Reshaping an antibody interface against the phage regulator AlpA

The target is AlpA, a phage transcriptional regulator from Chlorobiaceae, and the binder is an antibody Fv. All structures here, and all verdicts on whether binding rises, falls or holds, are computed rather than measured.

Target sequence, possibly a single domain: MMNVSRFYRLREIIGDRKQGIPGIVPISRAAWYAGIKEGRYPKPVKLSEKTSAWRASDIEMLVERLSKGLWNEQVEE

Starting design: VH: EVQLVESGGGLIQPGGSLRLSCAASGLTISNYWMSWVRQAPGKGLEWVSVIAILGTTNYADSVKGRFTISRDNSKNTLYLQMNSLRAEDTAVYYCARSSFYFDSWGQGTLVTVSS VL: DIQMTQSPSSLSASVGDRVTITCQASQDIGSKLNWYQQKPGKAPKLLIYDASNLYTGVPSRFSGSGSGTDFTFTISSLQPEDIATYYCQQFNPFSSTFGQGTRLEIK

A model of the two together, with the target as the first chain:
Amino acid sequence: MMNVSRFYRLREIIGDRKQGIPGIVPISRAAWYAGIKEGRYPKPVKLSEKTSAWRASDIEMLVERLSKGLWNEQVEE
Amino acid sequence: EVQLVESGGGLIQPGGSLRLSCAASGLTISNYWMSWVRQAPGKGLEWVSVIAILGTTNYADSVKGRFTISRDNSKNTLYLQMNSLRAEDTAVYYCARSSFYFDSWGQGTLVTVSS
Amino acid sequence: DIQMTQSPSSLSASVGDRVTITCQASQDIGSKLNWYQQKPGKAPKLLIYDASNLYTGVPSRFSGSGSGTDFTFTISSLQPEDIATYYCQQFNPFSSTFGQGTRLEIK
């Protein structure tokens, strides 16, 4: 096993209460996309024309920033 | 007090395998990014591998396909499985807490790969 | 991969001297650079993070500056206990790269 790149779908990030999926960053869908628009959360990557996901590395960086209370910090490109 | 203690180093022939361990106390390793860094005798530091909080891993190109970083959270222990060892893998191997910087290091364990 | 080039590779200076070590990145890394001190037979110690921030407990004679590709590490007044090898590190938590090191000796 080598270097494994993974993607997260929205439900994995923010969770889904109806399906019992705990969120990594448990906020509403609206708050998630507002954070993207404001530059606080990473932008998605297109896996196909109709499928968006987030790189695991971008989500790891976000979790690290949030764990240190840096919730208002801008995402690096 | 944070302590990181590496073990599992030794003398091995090329093509062999070893598993290094890093036992942690004073921190919960699953709450931090953890890395392996190596240093060949008389040489500089070379980052080897990282495991992040959610389990995402990465490796230096020189070890991709041969080394695997992992952790056992119930034992608070980080591992480095090293396969297909080569002479150029000879080094002291350190584990380190690595977020935005490497602020806690073990004392290292020596791996010697010699034919 | 980002390459980090330190200069000089070794340096000899007298107690009390101002010592300057440089680190150049192969591409713009912003301020994402750290400095470490390593004494013989010991693990490295973090001195400076994010180019210019002094890590807790580190003496104030140590400092760092720079951004982009060119970074400088300075010891304002060299002390005997500063004999060590110094490393810069490009900070990318998924792909760190260290410089080759600068060995500092006292005349």

Heavy- and light-chain residues carry the prefixes H: and L:, and unprefixed residues belong to the target. Numbering runs sequentially along each chain, not by an antibody scheme.

The starting design sits against a target helix running from Ala56 to Lys68. CDR-H2 cups Glu60, with backbone hydrogen bonds from H:Ile53 through H:Thr56, a side-chain hydrogen bond from H:Thr56, and H:Ala52 packed alongside. H:Trp33 lies across Glu60, Met61 and Glu64. In CDR-H3, H:Ser99 and H:Phe100 both meet Glu64 and Lys68. In CDR-L3, L:Pro93 rests on Met61, and L:Phe94 on Ser57 and Glu60. Away from the helix, H:Asn58 hydrogen-bonds to Asn3, and L:Lys32 forms a salt bridge with Glu76. Each variant is built from and compared with the baseline, the best design so far.

1. Here is what L:P93Y does to this binder: it raises predicted affinity. The proline touches only Met61, whereas the tyrosine also reaches Glu64. Elsewhere, H:Phe100 gains contact with Leu70, and H:Ser99 loses its hydrogen bond to Lys68. Broader coverage of the helix by the aromatic ring plausibly explains the gain. This variant becomes the baseline.

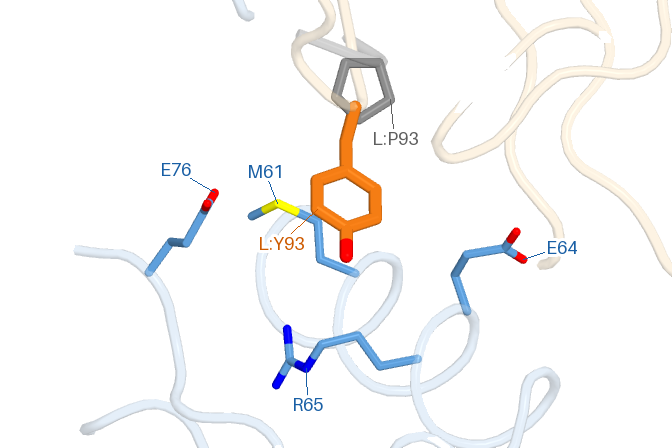
L:P93Y with the old side chain in gray, the new one in orange, and target Met61, Glu64, Arg65 and Glu76 in blue. Each close-up shows one of several predicted models, with close polar atoms joined by dashes; the text goes by what most predictions agree on, which may be fewer bonds.

2. Modelled binding with H:N58Y, H:F100L and L:Y93T worsens sharply. The variant cannot be placed reliably on the target, so its contacts are unknown. In the baseline, H:Asn58 only grazes Asn3, but H:Phe100 covers Glu64, Arg65, Lys68 and Leu70, and L:Tyr93 covers Met61 and Glu64. Removing both rings may be the cause, though no substitution is tested alone. The baseline stands.

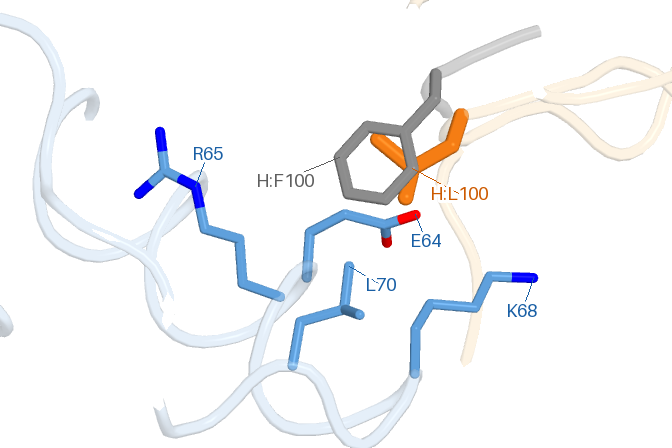
H:F100L beside target Glu64, Arg65, Lys68 and Leu70.

3. Applied to the baseline, L:N92S is predicted to be roughly binding-neutral. Neither asparagine nor serine keeps a steady contact with the target from this CDR-L3 position, which probably explains the indifference. The substitution is not kept.

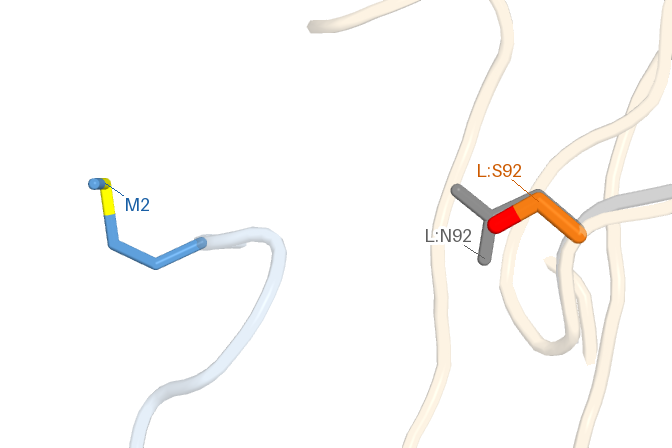
L:N92S shown with target Met2.

4. As a result of H:L54K, L:N92K and L:Y93W, much predicted affinity is lost, and no dependable bound arrangement emerges. H:Leu54 normally nestles against Tyr8, Ile24 and Glu60, so lysine would bring a charge into a partly hydrophobic patch. That is a plausible cost, but it cannot be separated from the light-chain substitutions. All three are dropped.

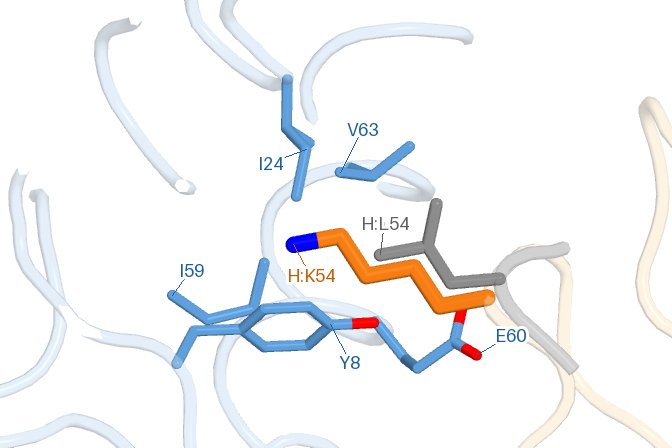
H:L54K overlaid on the baseline pose, with target Tyr8, Ile24, Ile59, Glu60 and Val63.

5. On a computed pass, H:T56E, H:T57H and L:Y93W seem to hurt binding badly, leaving the complex uncertain. H:Thr57 only brushes Asn3, while H:Thr56 hydrogen-bonds to Glu60. A glutamate in place of H:Thr56 would remove the hydroxyl donor and set one negative charge beside another. This is a likely culprit, although the other substitutions may contribute. The baseline is unchanged.

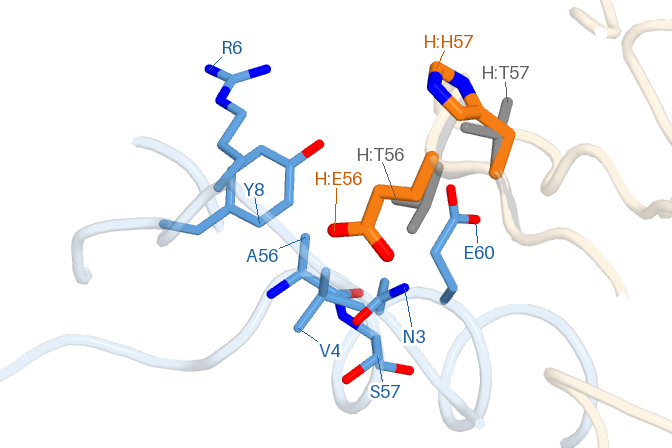
H:T56E and H:T57H overlaid on the baseline pose, with target residues including Asn3, Ala56 and Glu60.

6. The predicted change in binding for L:F94Y is a large decrease. The phenylalanine lies against Ser57 and Glu60, whereas the tyrosine variant has no trustworthy placement. The only chemical difference is a hydroxyl at the ring tip, which may be crowded or lack a hydrogen-bond partner. L:Phe94 stays in the baseline.

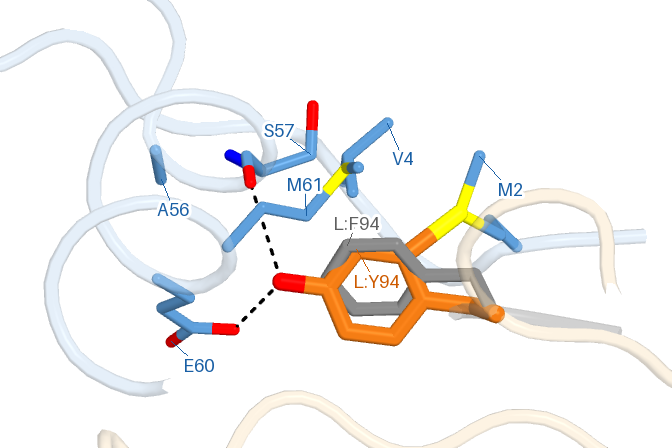
L:F94Y with target residues including Ser57, Glu60 and Met61.

7. Here is what H:I53S, H:Y59W and L:F94L do together: they raise predicted affinity. H:Ser53 preserves the backbone hydrogen bond to Glu60. H:Trp59 settles against Asn3, where the tyrosine only skimmed Met1. L:Leu94 keeps contact with Ser57 but gives up Glu60. Meanwhile, H:Phe100 trades Leu70 for Met61, and L:Tyr93 leaves Glu64. These mixed shifts do not single out a cause. All three substitutions enter the baseline.

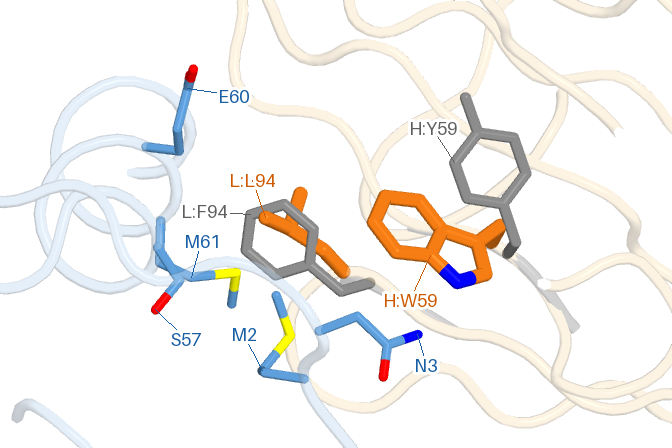
L:F94L and H:Y59W with target Met2, Asn3, Ser57, Glu60 and Met61.

8. Computed binding with H:W59Q holds about level. Glutamine gives up the tryptophan's packing against Asn3 and makes only a glancing contact with Met1. That packing near the target's N-terminus therefore appears to contribute little. The baseline keeps H:Trp59.

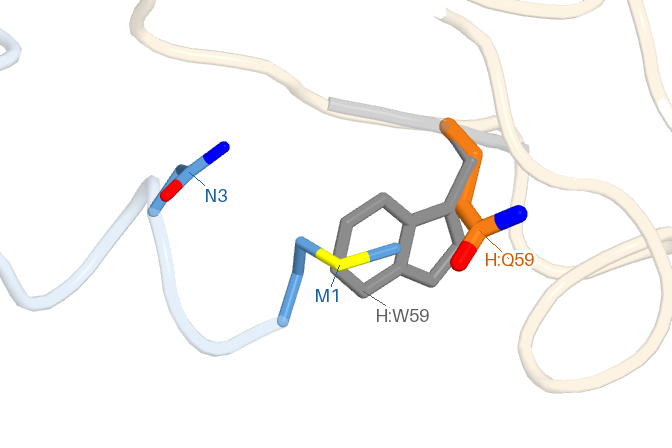
H:W59Q with target Met1 and Asn3.

9. Applied to the baseline, H:F100Y strongly disfavors modelled binding. The ring still meets Met61, Glu64 and Lys68 but loses Arg65, while L:Phe91 picks up Met61. Such modest shifts do not fully explain so large a drop. A hydroxyl may be poorly accommodated among the aliphatic portions of these long target side chains. The variant is set aside.

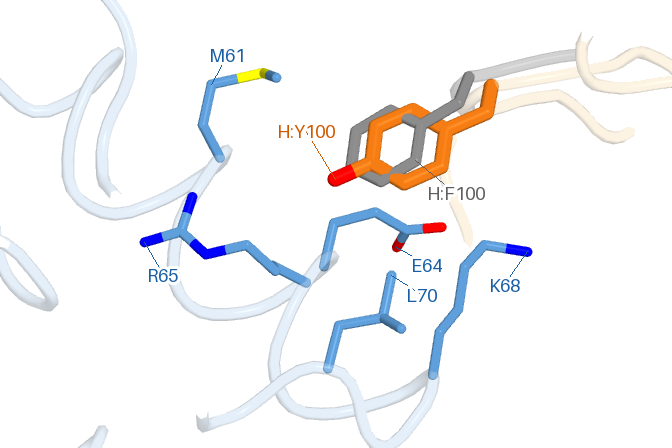
H:F100Y with target Met61, Glu64, Arg65, Lys68 and Leu70.

10. As a result of H:S53A, little or no predicted affinity is gained or lost. Alanine makes the same backbone hydrogen bond to Glu60, and L:Phe91 gains contact with Met61. Isoleucine, serine and alanine all support this bond, suggesting that the main chain does most of the work here. H:Ser53 remains.

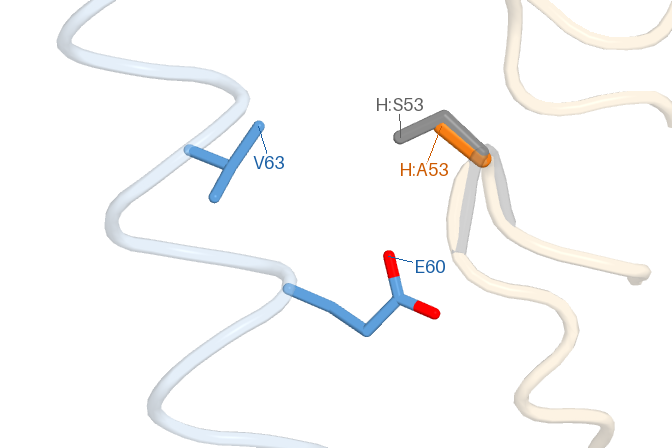
H:S53A with target Glu60 and Val63.

11. In the prediction, H:T56I seems to hurt binding severely. Isoleucine keeps the backbone bond and packing with Glu60 and adds contacts with Val4 and Ala56, but it has no hydroxyl to donate to the carboxylate. H:Phe100 also loses Lys68. Extra nonpolar contact apparently cannot repay the loss of a hydrogen bond to an enclosed charge. The threonine is retained.

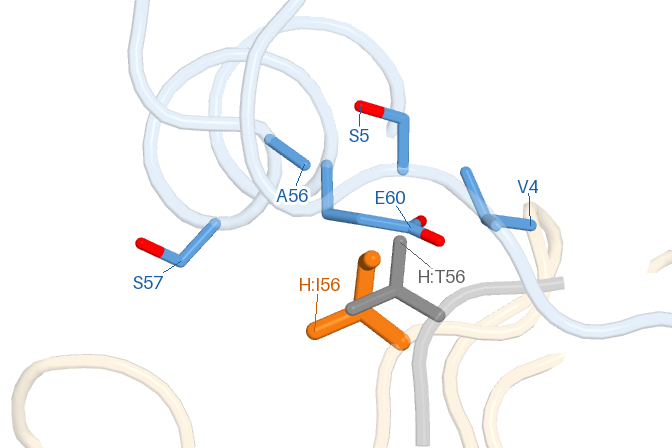
H:T56I with target residues including Val4, Ala56 and Glu60.

12. The expected change in binding for H:F100L, H:Y101F and L:Y93R is a decrease. H:Leu100 scarcely reaches the helix surface that phenylalanine covered, and either ring at H:101 merely grazes Lys68. In this baseline, L:Tyr93 lies against Ser57 and Asp58 and hydrogen-bonds to the latter; arginine replaces those contacts with a salt bridge to Asp58. The new charge pair probably fails to offset the lost aromatic packing. None is carried forward.

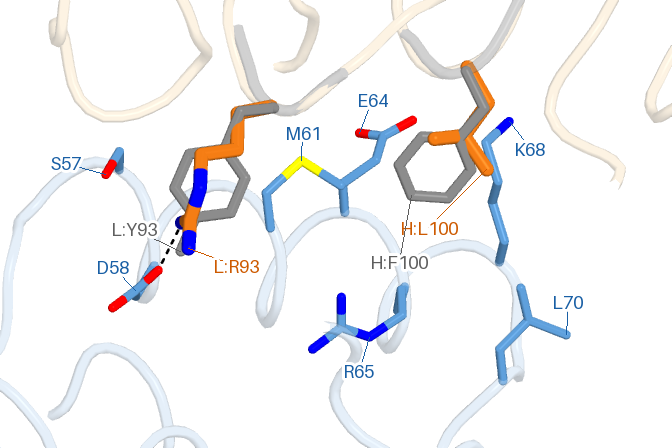
L:Y93R and H:F100L with target residues including Ser57, Asp58, Met61, Glu64 and Lys68.

13. Here is what H:A52S, H:S53I and L:L94Y do: they greatly lower predicted affinity. No convincing complex is available to inspect. Serine would add a hydroxyl where H:Ala52 sits against Glu60, while H:Ile53 was already accommodated in the starting design. Tyrosine at L:94, here displacing leucine beside Ser57, is a reasonable suspect given variant 6. The baseline stays as it is.

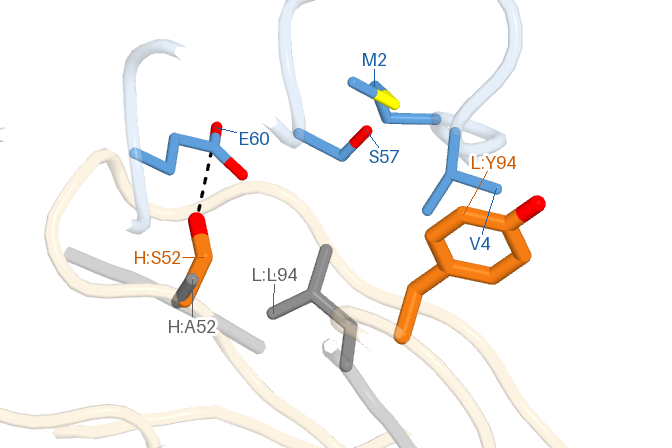
L:L94Y and H:A52S with target Met2, Val4, Ser57 and Glu60.

14. Predicted binding with H:T56V, H:F100P and L:L94W worsens greatly, and the binder's position is unresolved. Valine lacks the hydroxyl that H:Thr56 offers Glu60, and proline removes the aromatic ring of H:Phe100 while constraining CDR-H3. Either could be costly, so the result says little about replacing L:Leu94 next to Ser57. The variant is discarded.

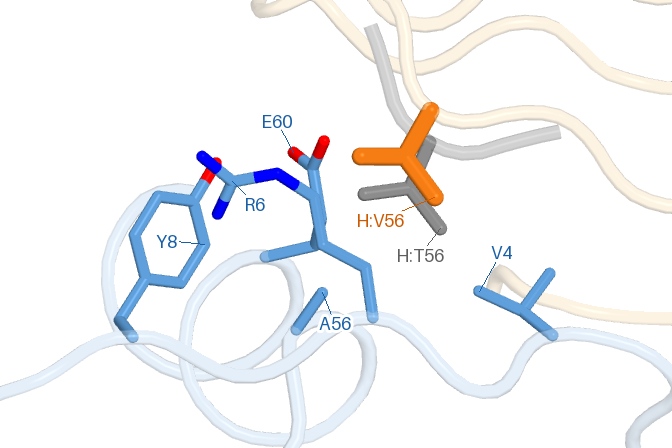
H:T56V overlaid on the baseline pose, with target residues including Val4, Ala56 and Glu60.

15. Applied alone to the baseline, L:L94W favors predicted binding. Leucine touches only Ser57, whereas tryptophan spans Ser57, Glu60 and Met61, a wider footprint that likely explains the gain. L:Tyr93 also regains Glu64, and H:Phe100 exchanges Met61 for Leu70. Size alone is thus unlikely to explain tyrosine's trouble at L:94, and the loss in variant 14 probably involves its heavy-chain substitutions. This variant becomes the baseline.

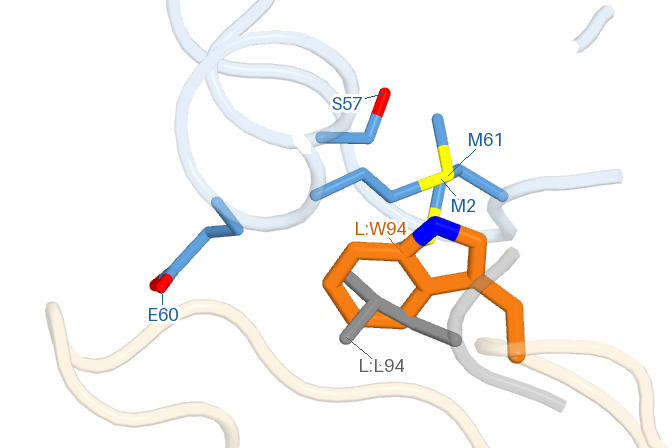
L:L94W with target Met2, Ser57, Glu60 and Met61.

The best design overall is variant 15, which differs from the start by H:I53S, H:Y59W, L:P93Y and L:F94W. Its interface is confidently modelled, and its predicted binding is far better than that of the starting design.

Final design: VH: EVQLVESGGGLIQPGGSLRLSCAASGLTISNYWMSWVRQAPGKGLEWVSVIASLGTTNWADSVKGRFTISRDNSKNTLYLQMNSLRAEDTAVYYCARSSFYFDSWGQGTLVTVSS VL: DIQMTQSPSSLSASVGDRVTITCQASQDIGSKLNWYQQKPGKAPKLLIYDASNLYTGVPSRFSGSGSGTDFTFTISSLQPEDIATYYCQQFNYWSSTFGQGTRLEIK

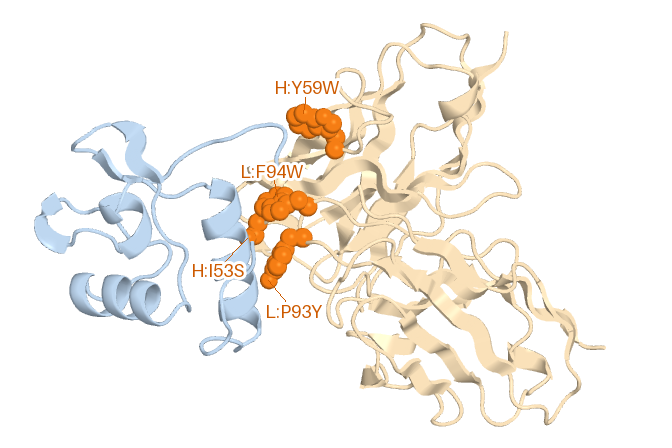
The whole final complex, with the target in pale blue, the binder in pale orange, and side chains that differ from the start as orange spheres.

Against this target, the predictions favor a polar cradle for Glu60 with aromatic packing along the surrounding helix. The cradle is the CDR-H2 backbone from H:53 to H:56, together with the hydroxyl of H:Thr56. H:Ser53 adds a side-chain hydrogen bond in the final model, although alanine does about as well in the preceding baseline. Small H:Ala52 and hydrophobic H:Leu54 are sensible to keep, though they are varied only in combinations.

Along the helix, the predictions favor phenylalanine at H:100 against Glu64, Arg65, Lys68 and Leu70, tyrosine at L:93 over Met61 and Glu64, and tryptophan at L:94 across Ser57, Glu60 and Met61. H:Trp33, H:Ser99 and L:Lys32 also contact the target, but no variant tests them. L:92 and H:59 tolerate the single substitutions tried.

The predictions argue against removing the H:Thr56 hydroxyl and against tyrosine at H:100 or L:94. With less certainty, since the evidence comes from combined substitutions, they also disfavor a charge at H:54 or H:56 and a smaller, nonaromatic residue at H:100.